# Exploring a nanobody against a Bacillus metallophosphoesterase

The target is a metallophosphoesterase from Bacillus sp. MUM 116, possibly just one domain of it. Its site combines a surface of strands with neighbouring helices, and the binder is a nanobody of 126 residues. All structures and binding effects described here are computed predictions, not measurements.

Target sequence: MMIDPNQIFEQSKDVIVSNMGQEKVMLSIANGRYYNLGELGGDIWELLCEPKTINQLISELLEVYDVDRVQCEQQVSTFLRHLFEEQLIKFS

Starting nanobody: EVQLVESGGGLVQAGDSLRLSCTASGRLTSRVAMAWFRQAPGKEREFVSVIIERDGLTDYADSVRGRFSISADSAKNTVYLQMNSLKPEDTAVYYCAVDEINENNFMTDFDDLEHWGQGTQVTVSS

Predicted starting complex, target first:
Amino acid sequence: MMIDPNQIFEQSKDVIVSNMGQEKVMLSIANGRYYNLGELGGDIWELLCEPKTINQLISELLEVYDVDRVQCEQQVSTFLRHLFEEQLIKFS
Amino acid sequence: EVQLVESGGGLVQAGDSLRLSCTASGRLTSRVAMAWFRQAPGKEREFVSVIIERDGLTDYADSVRGRFSISADSAKNTVYLQMNSLKPEDTAVYYCAVDEINENNFMTDFDDLEHWGQGTQVTVSS
Repeated sequence: MMIDPNQIFEQSKDVIVSNMGQEKVMLSIANGRYYNLGELGGDIWELLCEPKTINQLISELLEVYDVDRVQCEQQVSTFLRHLFEEQLIKFS
Repeated sequence: EVQLVESGGGLVQAGDSLRLSCTASGRLTSRVAMAWFRQAPGKEREFVSVIIERDGLTDYADSVRGRFSISADSAKNTVYLQMNSLKPEDTAVYYCAVDEINENNFMTDFDDLEHWGQGTQVTVSS
């Protein structure tokens, strides 16, 4: 799934999230699942405390991680797709 | 290698309380998900409650919210389910399940936790 570069994403509300460290865990009773976001997923989740486009997320992550932009774009796209499919984030 | 033993089930009257325990033997990581499920005769197994032990996150099925409470004692590798204001519809075999949280897995269904106990019967008479 290709992500519209102008699409703004925001966190869904009814999600219970760990506050411990960068490795966040989330619970969703509605989905019947728990989620391990890892460090990258946790960082993306924190950045989405403010609604953002994928390009905004990529730019902010490249300030922290020493990776090339294409690799970052692929990883962020994959993760946003997972979060959106699970309704953990939504279009703003 | 991890084995789960549930205890605390029994026959009680509507309005009574019971406390279920589930003790894990074997070595667990420091970060686990522990859950209770139940299965009434002729019905599918249903989720009751979950705790992410280290993080202190808990949640409950709507049918038990406010009546049941999940807690854990990490020193004893034990999870508890305090069941108050029991109703006949709470009659079921209660199963404990545990999963070691794998940093490489994005998501885990509560129904697919790695280790399951053999269950303990709870019967609530009217």

Numbering runs sequentially along each chain, without an antibody numbering scheme. Each candidate carries substitutions in the binder and is compared with the reference, the best design so far.

## Ile52 to Met and Asn102 to His

Can Ile52 to Met with Asn102 to His be regarded as beneficial for engaging the target? No, the pair is predicted to be inconsequential. In CDR2, Ile52 rests against target Val25, Leu27 and Tyr34, while methionine reaches target Ser18 and Met20 instead. In CDR3, His102 keeps the hydrogen bond to target Asn36, which uses the binder's backbone and so needs no particular side chain.

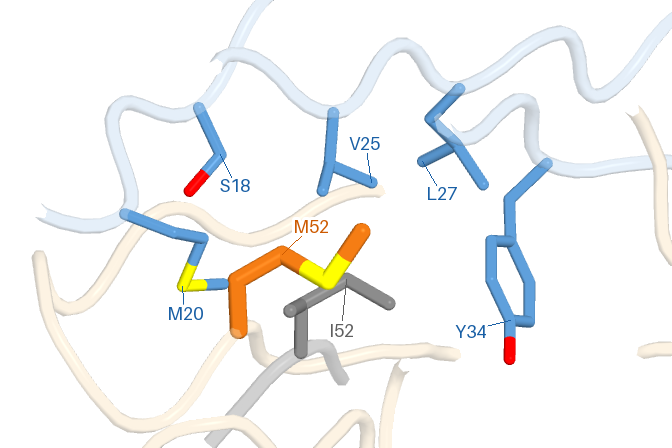
Ile52 to Met near target Ser18, Met20, Val25, Leu27 and Tyr34, with the old side chain gray, the new one orange and target residues blue. Throughout, dashed lines are the polar contacts of just the one model drawn; the text follows the consensus of the predictions, so the two can differ.

## Ile52 to Val

How does Ile52 to Val alter recognition of the target? Predicted recognition is essentially unchanged. The shorter valine keeps target Leu27 and gains Ser18, but gives up Val25 and Tyr34. Position 52 seems to accept different hydrophobic side chains, and the starting design remains the reference.

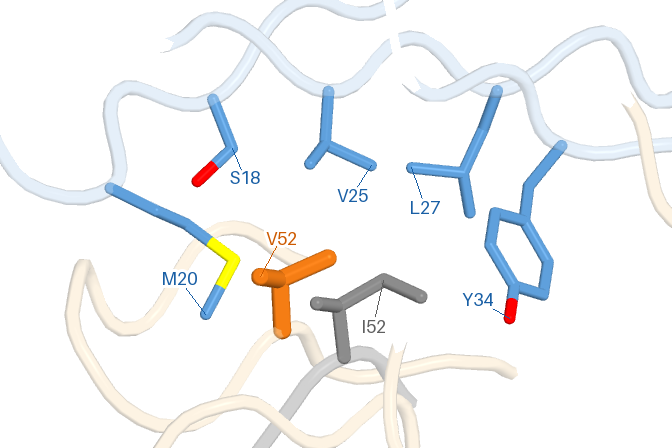
Ile52 to Val beside target Ser18, Met20, Val25, Leu27 and Tyr34.

## Phe106 to Leu

Would Phe106 to Leu disrupt binding? Yes, predicted binding is severely disrupted. This CDR3 phenylalanine nestles among target Tyr35 and the helical residues Phe79, His82 and Leu83, while its backbone bonds to that of target Asn36. With leucine, the complex cannot be modelled reliably. Greasiness alone appears insufficient where a broad, flat ring can meet aromatic neighbours.

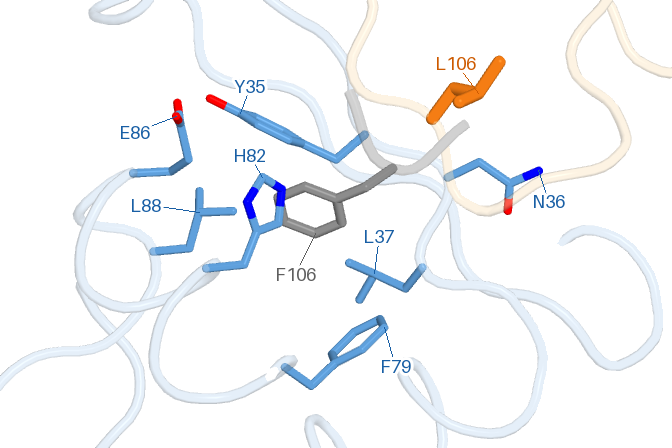
Phe106 to Leu among target Tyr35, Asn36, Leu37, Phe79, His82, Glu86 and Leu88.

## Thr108 to Ile and Phe110 to Tyr

Would Thr108 to Ile with Phe110 to Tyr likely compromise the binder's hold? Yes, the modelled hold weakens. Both CDR3 positions keep their backbone hydrogen bonds, 108 to target Tyr34 and 110 to target Gly32. Tyr110, however, loses the phenylalanine's contact with target Leu27. A hydroxyl may suit that hydrophobic spot poorly, though Ile108 could also be responsible.

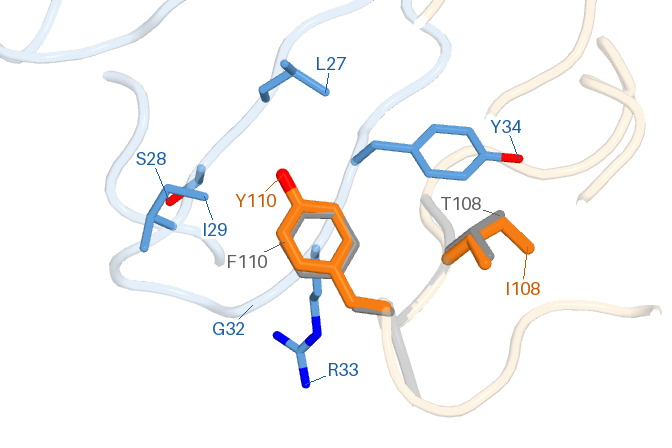
Phe110 to Tyr and Thr108 to Ile along target Leu27, Ser28, Ile29, Gly32, Arg33 and Tyr34.

## Phe106 to Met and Thr108 to Asn

True or false: a variant with Phe106 to Met and Thr108 to Asn would outperform the reference. False, it is predicted to underperform. Met106 retains the backbone bond and touches target Phe79, but leaves Tyr35, His82 and Leu83. Asn108 adds a hydrogen bond to the backbone of target Tyr34. The missing ring is a plausible cause, as with leucine, although the two substitutions cannot be separated here.

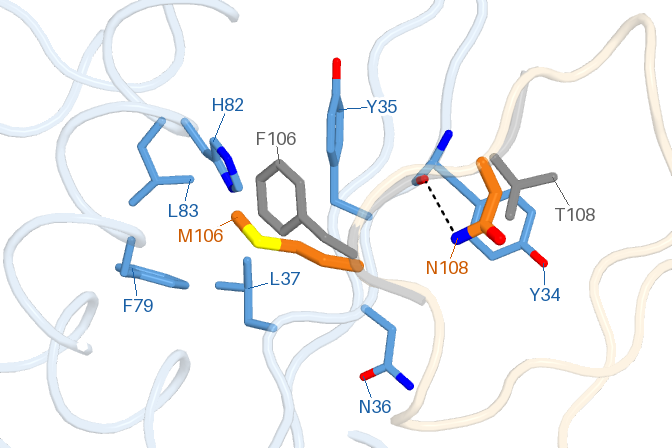
Phe106 to Met and Thr108 to Asn with target Tyr34, Tyr35, Asn36, Leu37, Phe79, His82 and Leu83.

## Arg31 to Asp and Asp99 to Ser

Can Arg31 to Asp with Asp99 to Ser be regarded as beneficial? No, the pair is predicted to be highly detrimental. In the reference, CDR1 Arg31 forms a salt bridge with target Glu23, and CDR3 Asp99 hydrogen-bonds to target Tyr34. The candidate yields no trustworthy arrangement. Aspartate at 31 could turn attraction into repulsion, and serine at 99 may be too short to reach its partner.

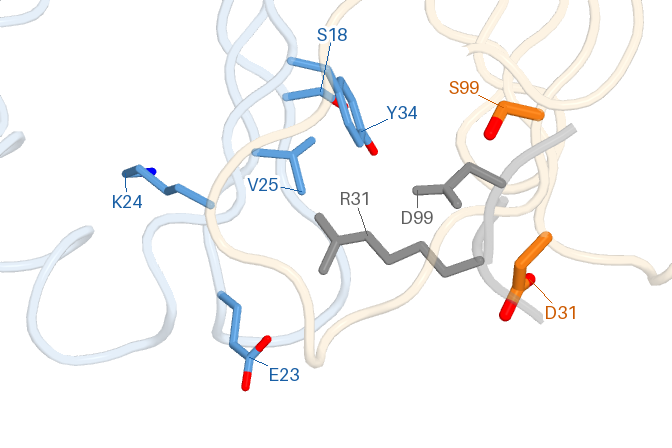
Arg31 to Asp and Asp99 to Ser near target Ser18, Glu23, Lys24, Val25 and Tyr34.

## Asp59 to Thr and Glu100 to Tyr

How do Asp59 to Thr and Glu100 to Tyr alter recognition? Computed recognition stays about the same. In CDR2, Thr59 meets target Ile16 and Ile29 just as aspartate does, suggesting that the charge is dispensable. CDR3 position 100 only grazes target Tyr34 with either side chain, so the added ring finds little to do.

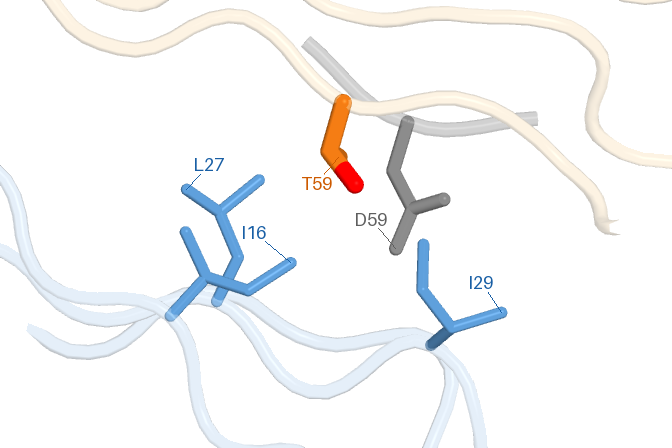
Asp59 to Thr beside target Ile16, Leu27 and Ile29.

## Asp55 to Thr and Asn102 to Arg

Would Asp55 to Thr with Asn102 to Arg disrupt binding? No, the pair enhances predicted binding and is carried into a new reference. In CDR2, Thr55 stays against target Ser18 and Met20 but drops the hydrogen bond to Ser18. Arg102 preserves the backbone bond to target Asn36. Elsewhere, binder Arg31 and Ile101 gain target Met20, and Phe106 gains target Leu37, while some contact with target Val25 and Arg33 is lost. Better hydrophobic fit or reduced negative charge near an acidic target might help, but neither substitution can claim the gain alone.

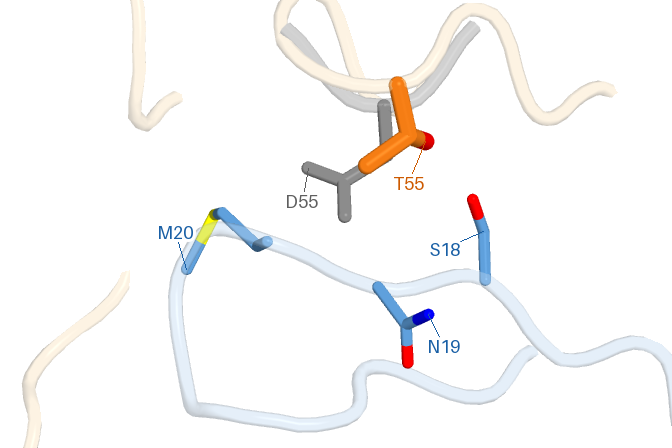
Asp55 to Thr next to target Ser18, Asn19 and Met20.

## Leu113 to Phe

Would Leu113 to Phe likely compromise the hold? Unlikely; the modelled hold tightens, and this candidate becomes the reference. The CDR3 leucine hardly reaches target Tyr34, whereas phenylalanine settles against it. Binder Asp99 and the backbone of Glu100 also gain contacts with that tyrosine, and Thr55 now hydrogen-bonds to target Ser18. The larger ring probably fills spare room beside the tyrosine.

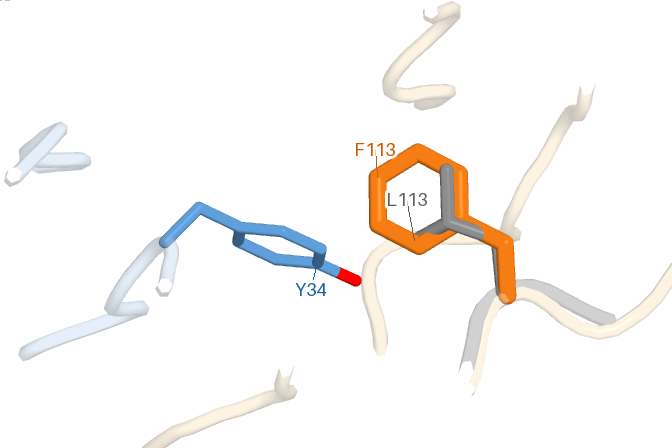
Leu113 to Phe beside target Tyr34.

## Arg31 to Leu and Phe110 to Trp

True or false: a variant with Arg31 to Leu and Phe110 to Trp would outperform the reference. False, it is predicted to fall far short. Leu31 still touches target Met20 but cannot form the salt bridge to target Glu23. Trp110 keeps its backbone bond, yet trades target Leu27 and Tyr34 for Ser28, and binder Glu100 loses its bond to Tyr34. The lost charge, the bulkier ring or both could account for the drop.

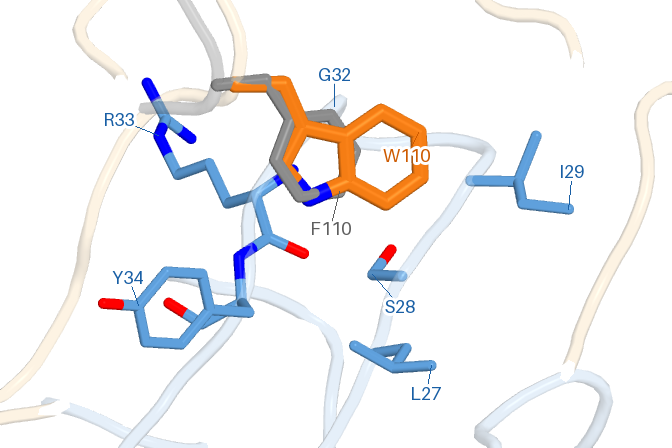
Phe110 to Trp against target Leu27, Ser28, Ile29, Gly32, Arg33 and Tyr34.

## Ala33 to Met and Asn105 to Lys

Can Ala33 to Met with Asn105 to Lys be regarded as beneficial? Yes, the pair is predicted to be beneficial, and both substitutions join the reference. CDR1 position 33 contacts target Tyr34 before and after, though methionine offers more surface. CDR3 position 105 stays at the fringe of target Asn36. Binder Asp59 gains target Leu27, while Ile52 withdraws from target Val25 and Leu27. These shifts do not clearly explain the gain.

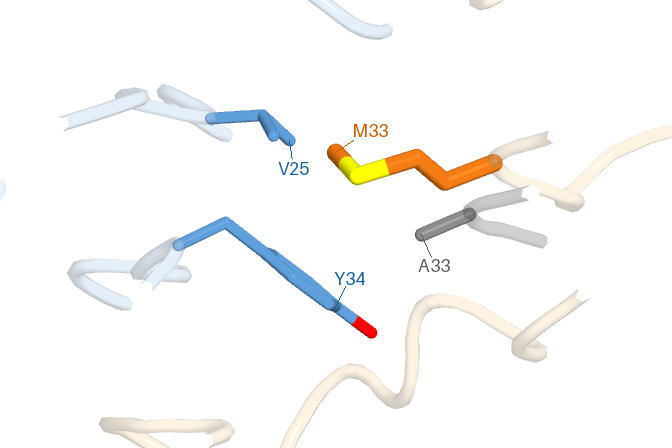
Ala33 to Met near target Val25 and Tyr34.

## Ile101 to Thr and Asp109 to Ala

How do Ile101 to Thr and Asp109 to Ala alter recognition? Predicted recognition worsens sharply. In CDR3, Ile101 spans target Met20 and Tyr34, but the smaller, polar threonine merely brushes the tyrosine. Ala109 forfeits the salt bridge with target Arg33. A hydrophobic contact and a charge pair vanish together, so their shares of the loss are unknown.

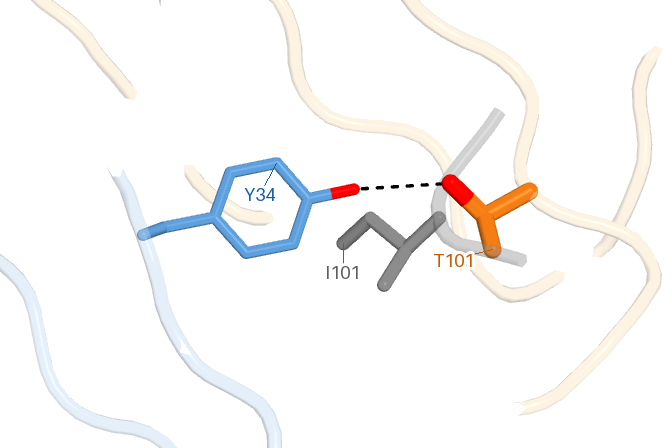
Ile101 to Thr beside target Tyr34, with the old binder laid onto the new pose.

## Ile52 to Arg and Met107 to Tyr

Would Ile52 to Arg with Met107 to Tyr disrupt binding? Yes, computed binding weakens. Arg52 gains a hydrogen bond to target Ser18 and closer contact with target Val25. In CDR3, Tyr107 keeps target Arg33 and Tyr35 but loses the methionine's contact with Glu86, and neighbouring Phe106 loses target Leu37. A rigid ring may fit less well than flexible methionine, or a charge at 52 may be costly among hydrophobic residues.

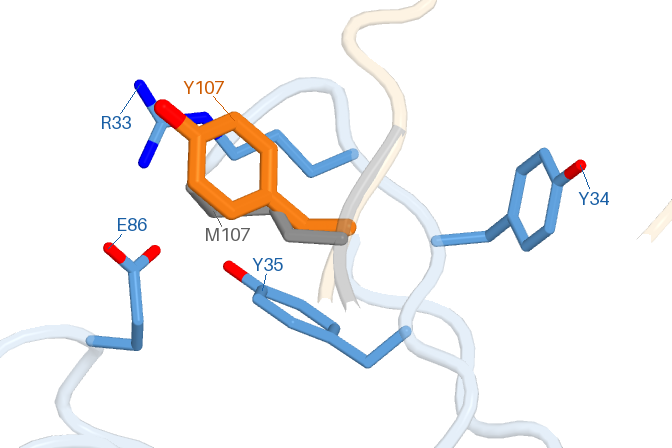
Met107 to Tyr among target Arg33, Tyr34, Tyr35 and Glu86.

## Met34 to Ala and Arg54 to Glu

Would Met34 to Ala with Arg54 to Glu likely compromise the hold? Unlikely; the modelled hold stays about the same. The binder's position 34, in CDR1, has no consistent target contact either way. CDR2 position 54 leans on target Met20 with either charge, presumably through the carbon stem that both side chains share.

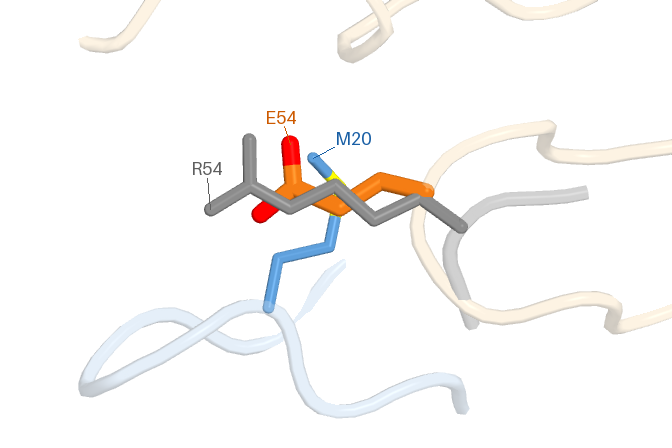
Arg54 to Glu beside target Met20.

## Arg54 to Glu and Leu57 to Val

True or false: a variant with Arg54 to Glu and Leu57 to Val would outperform the reference. False, the two are predicted roughly to tie. Glu54 again meets target Met20. In CDR2, the shorter Val57 keeps target Ser18 but releases Ile16, which binder Asp59 picks up, perhaps in compensation.

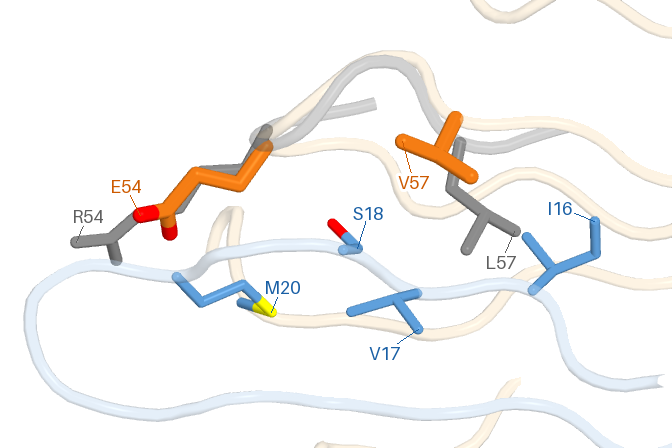
Leu57 to Val and Arg54 to Glu near target Ile16, Val17, Ser18 and Met20.

## Glu53 to Val and Asp111 to Ser

Can Glu53 to Val with Asp111 to Ser be regarded as beneficial? No, the pair is computed to be inconsequential. Neither CDR2 position 53 nor CDR3 position 111 makes lasting contact with the target, before or after. Removing negative charge is evidently not enough by itself to help.

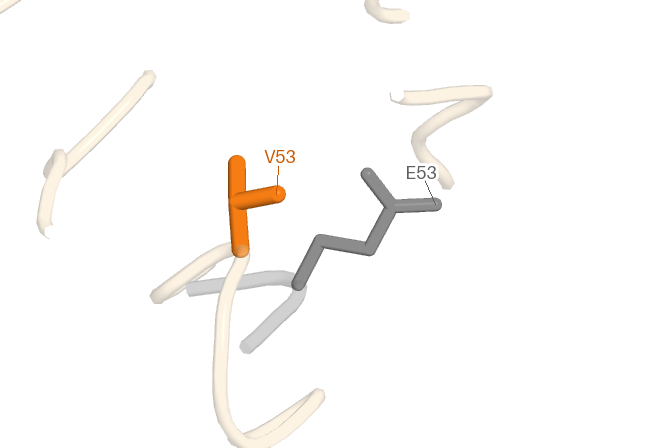
Glu53 to Val, with no target residue close enough to be drawn.

## Phe106 to Trp

How does Phe106 to Trp alter recognition? Predicted recognition is about the same, so the reference keeps phenylalanine. Tryptophan preserves the contacts with target Tyr35, Leu37, Phe79, His82 and Leu83, along with the backbone bond to Asn36. Set beside the leucine and methionine candidates, this suggests that the pocket prefers an aromatic ring and has room for a larger one.

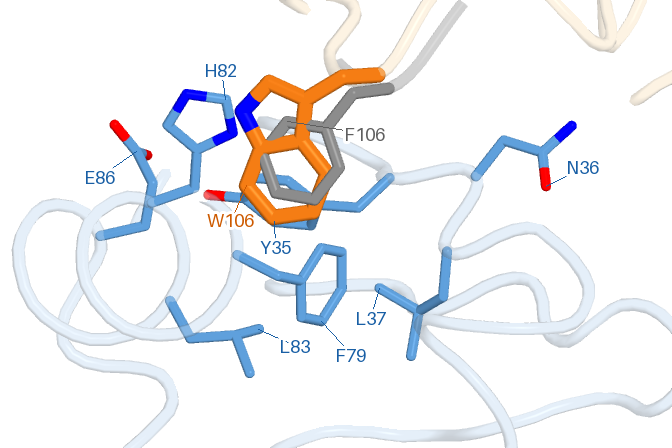
Phe106 to Trp among target Tyr35, Asn36, Leu37, Phe79, His82, Leu83 and Glu86.

## The best design and what the target wants

The best design carries Ala33 to Met, Asp55 to Thr, Asn102 to Arg, Asn105 to Lys and Leu113 to Phe. Its predicted binding is far better than that of the starting design, and its interface is modelled with confidence.

Final nanobody: EVQLVESGGGLVQAGDSLRLSCTASGRLTSRVMMAWFRQAPGKEREFVSVIIERTGLTDYADSVRGRFSISADSAKNTVYLQMNSLKPEDTAVYYCAVDEIRENKFMTDFDDFEHWGQGTQVTVSS

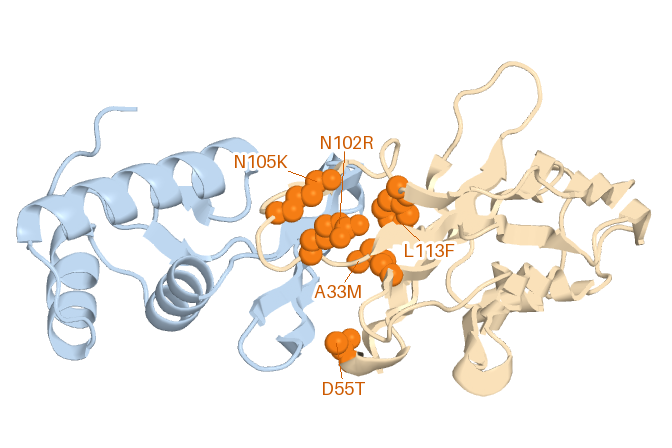
The whole final complex, with the target pale blue, the binder pale orange and side chains that differ from the start shown as orange spheres.

The predictions favor a binder whose CDR3 backbone bonds to target Gly32, Tyr34 and Asn36, with an aromatic side chain at 106 in the pocket by the helices. They also favor surrounding target Tyr34. Phe113 helps on its own, and Met33, Asp99 and Ile101 touch the same residue.

On evidence from paired substitutions, the predictions favor keeping binder Phe110 against target Leu27, a flexible Met107, a hydrophobic Ile101, and the salt bridges from binder Arg31 to target Glu23 and from binder Asp109 to target Arg33. Thr55 with Arg102, and Met33 with Lys105, are supported only as pairs. Binder positions 53, 54, 57, 59, 100 and 111 look tolerant of the changes tried, as does 52 while it stays hydrophobic.

The changes to avoid, by these predictions, are removing the ring at 106 and, less certainly, enlarging the ring at 110 or giving up either salt bridge.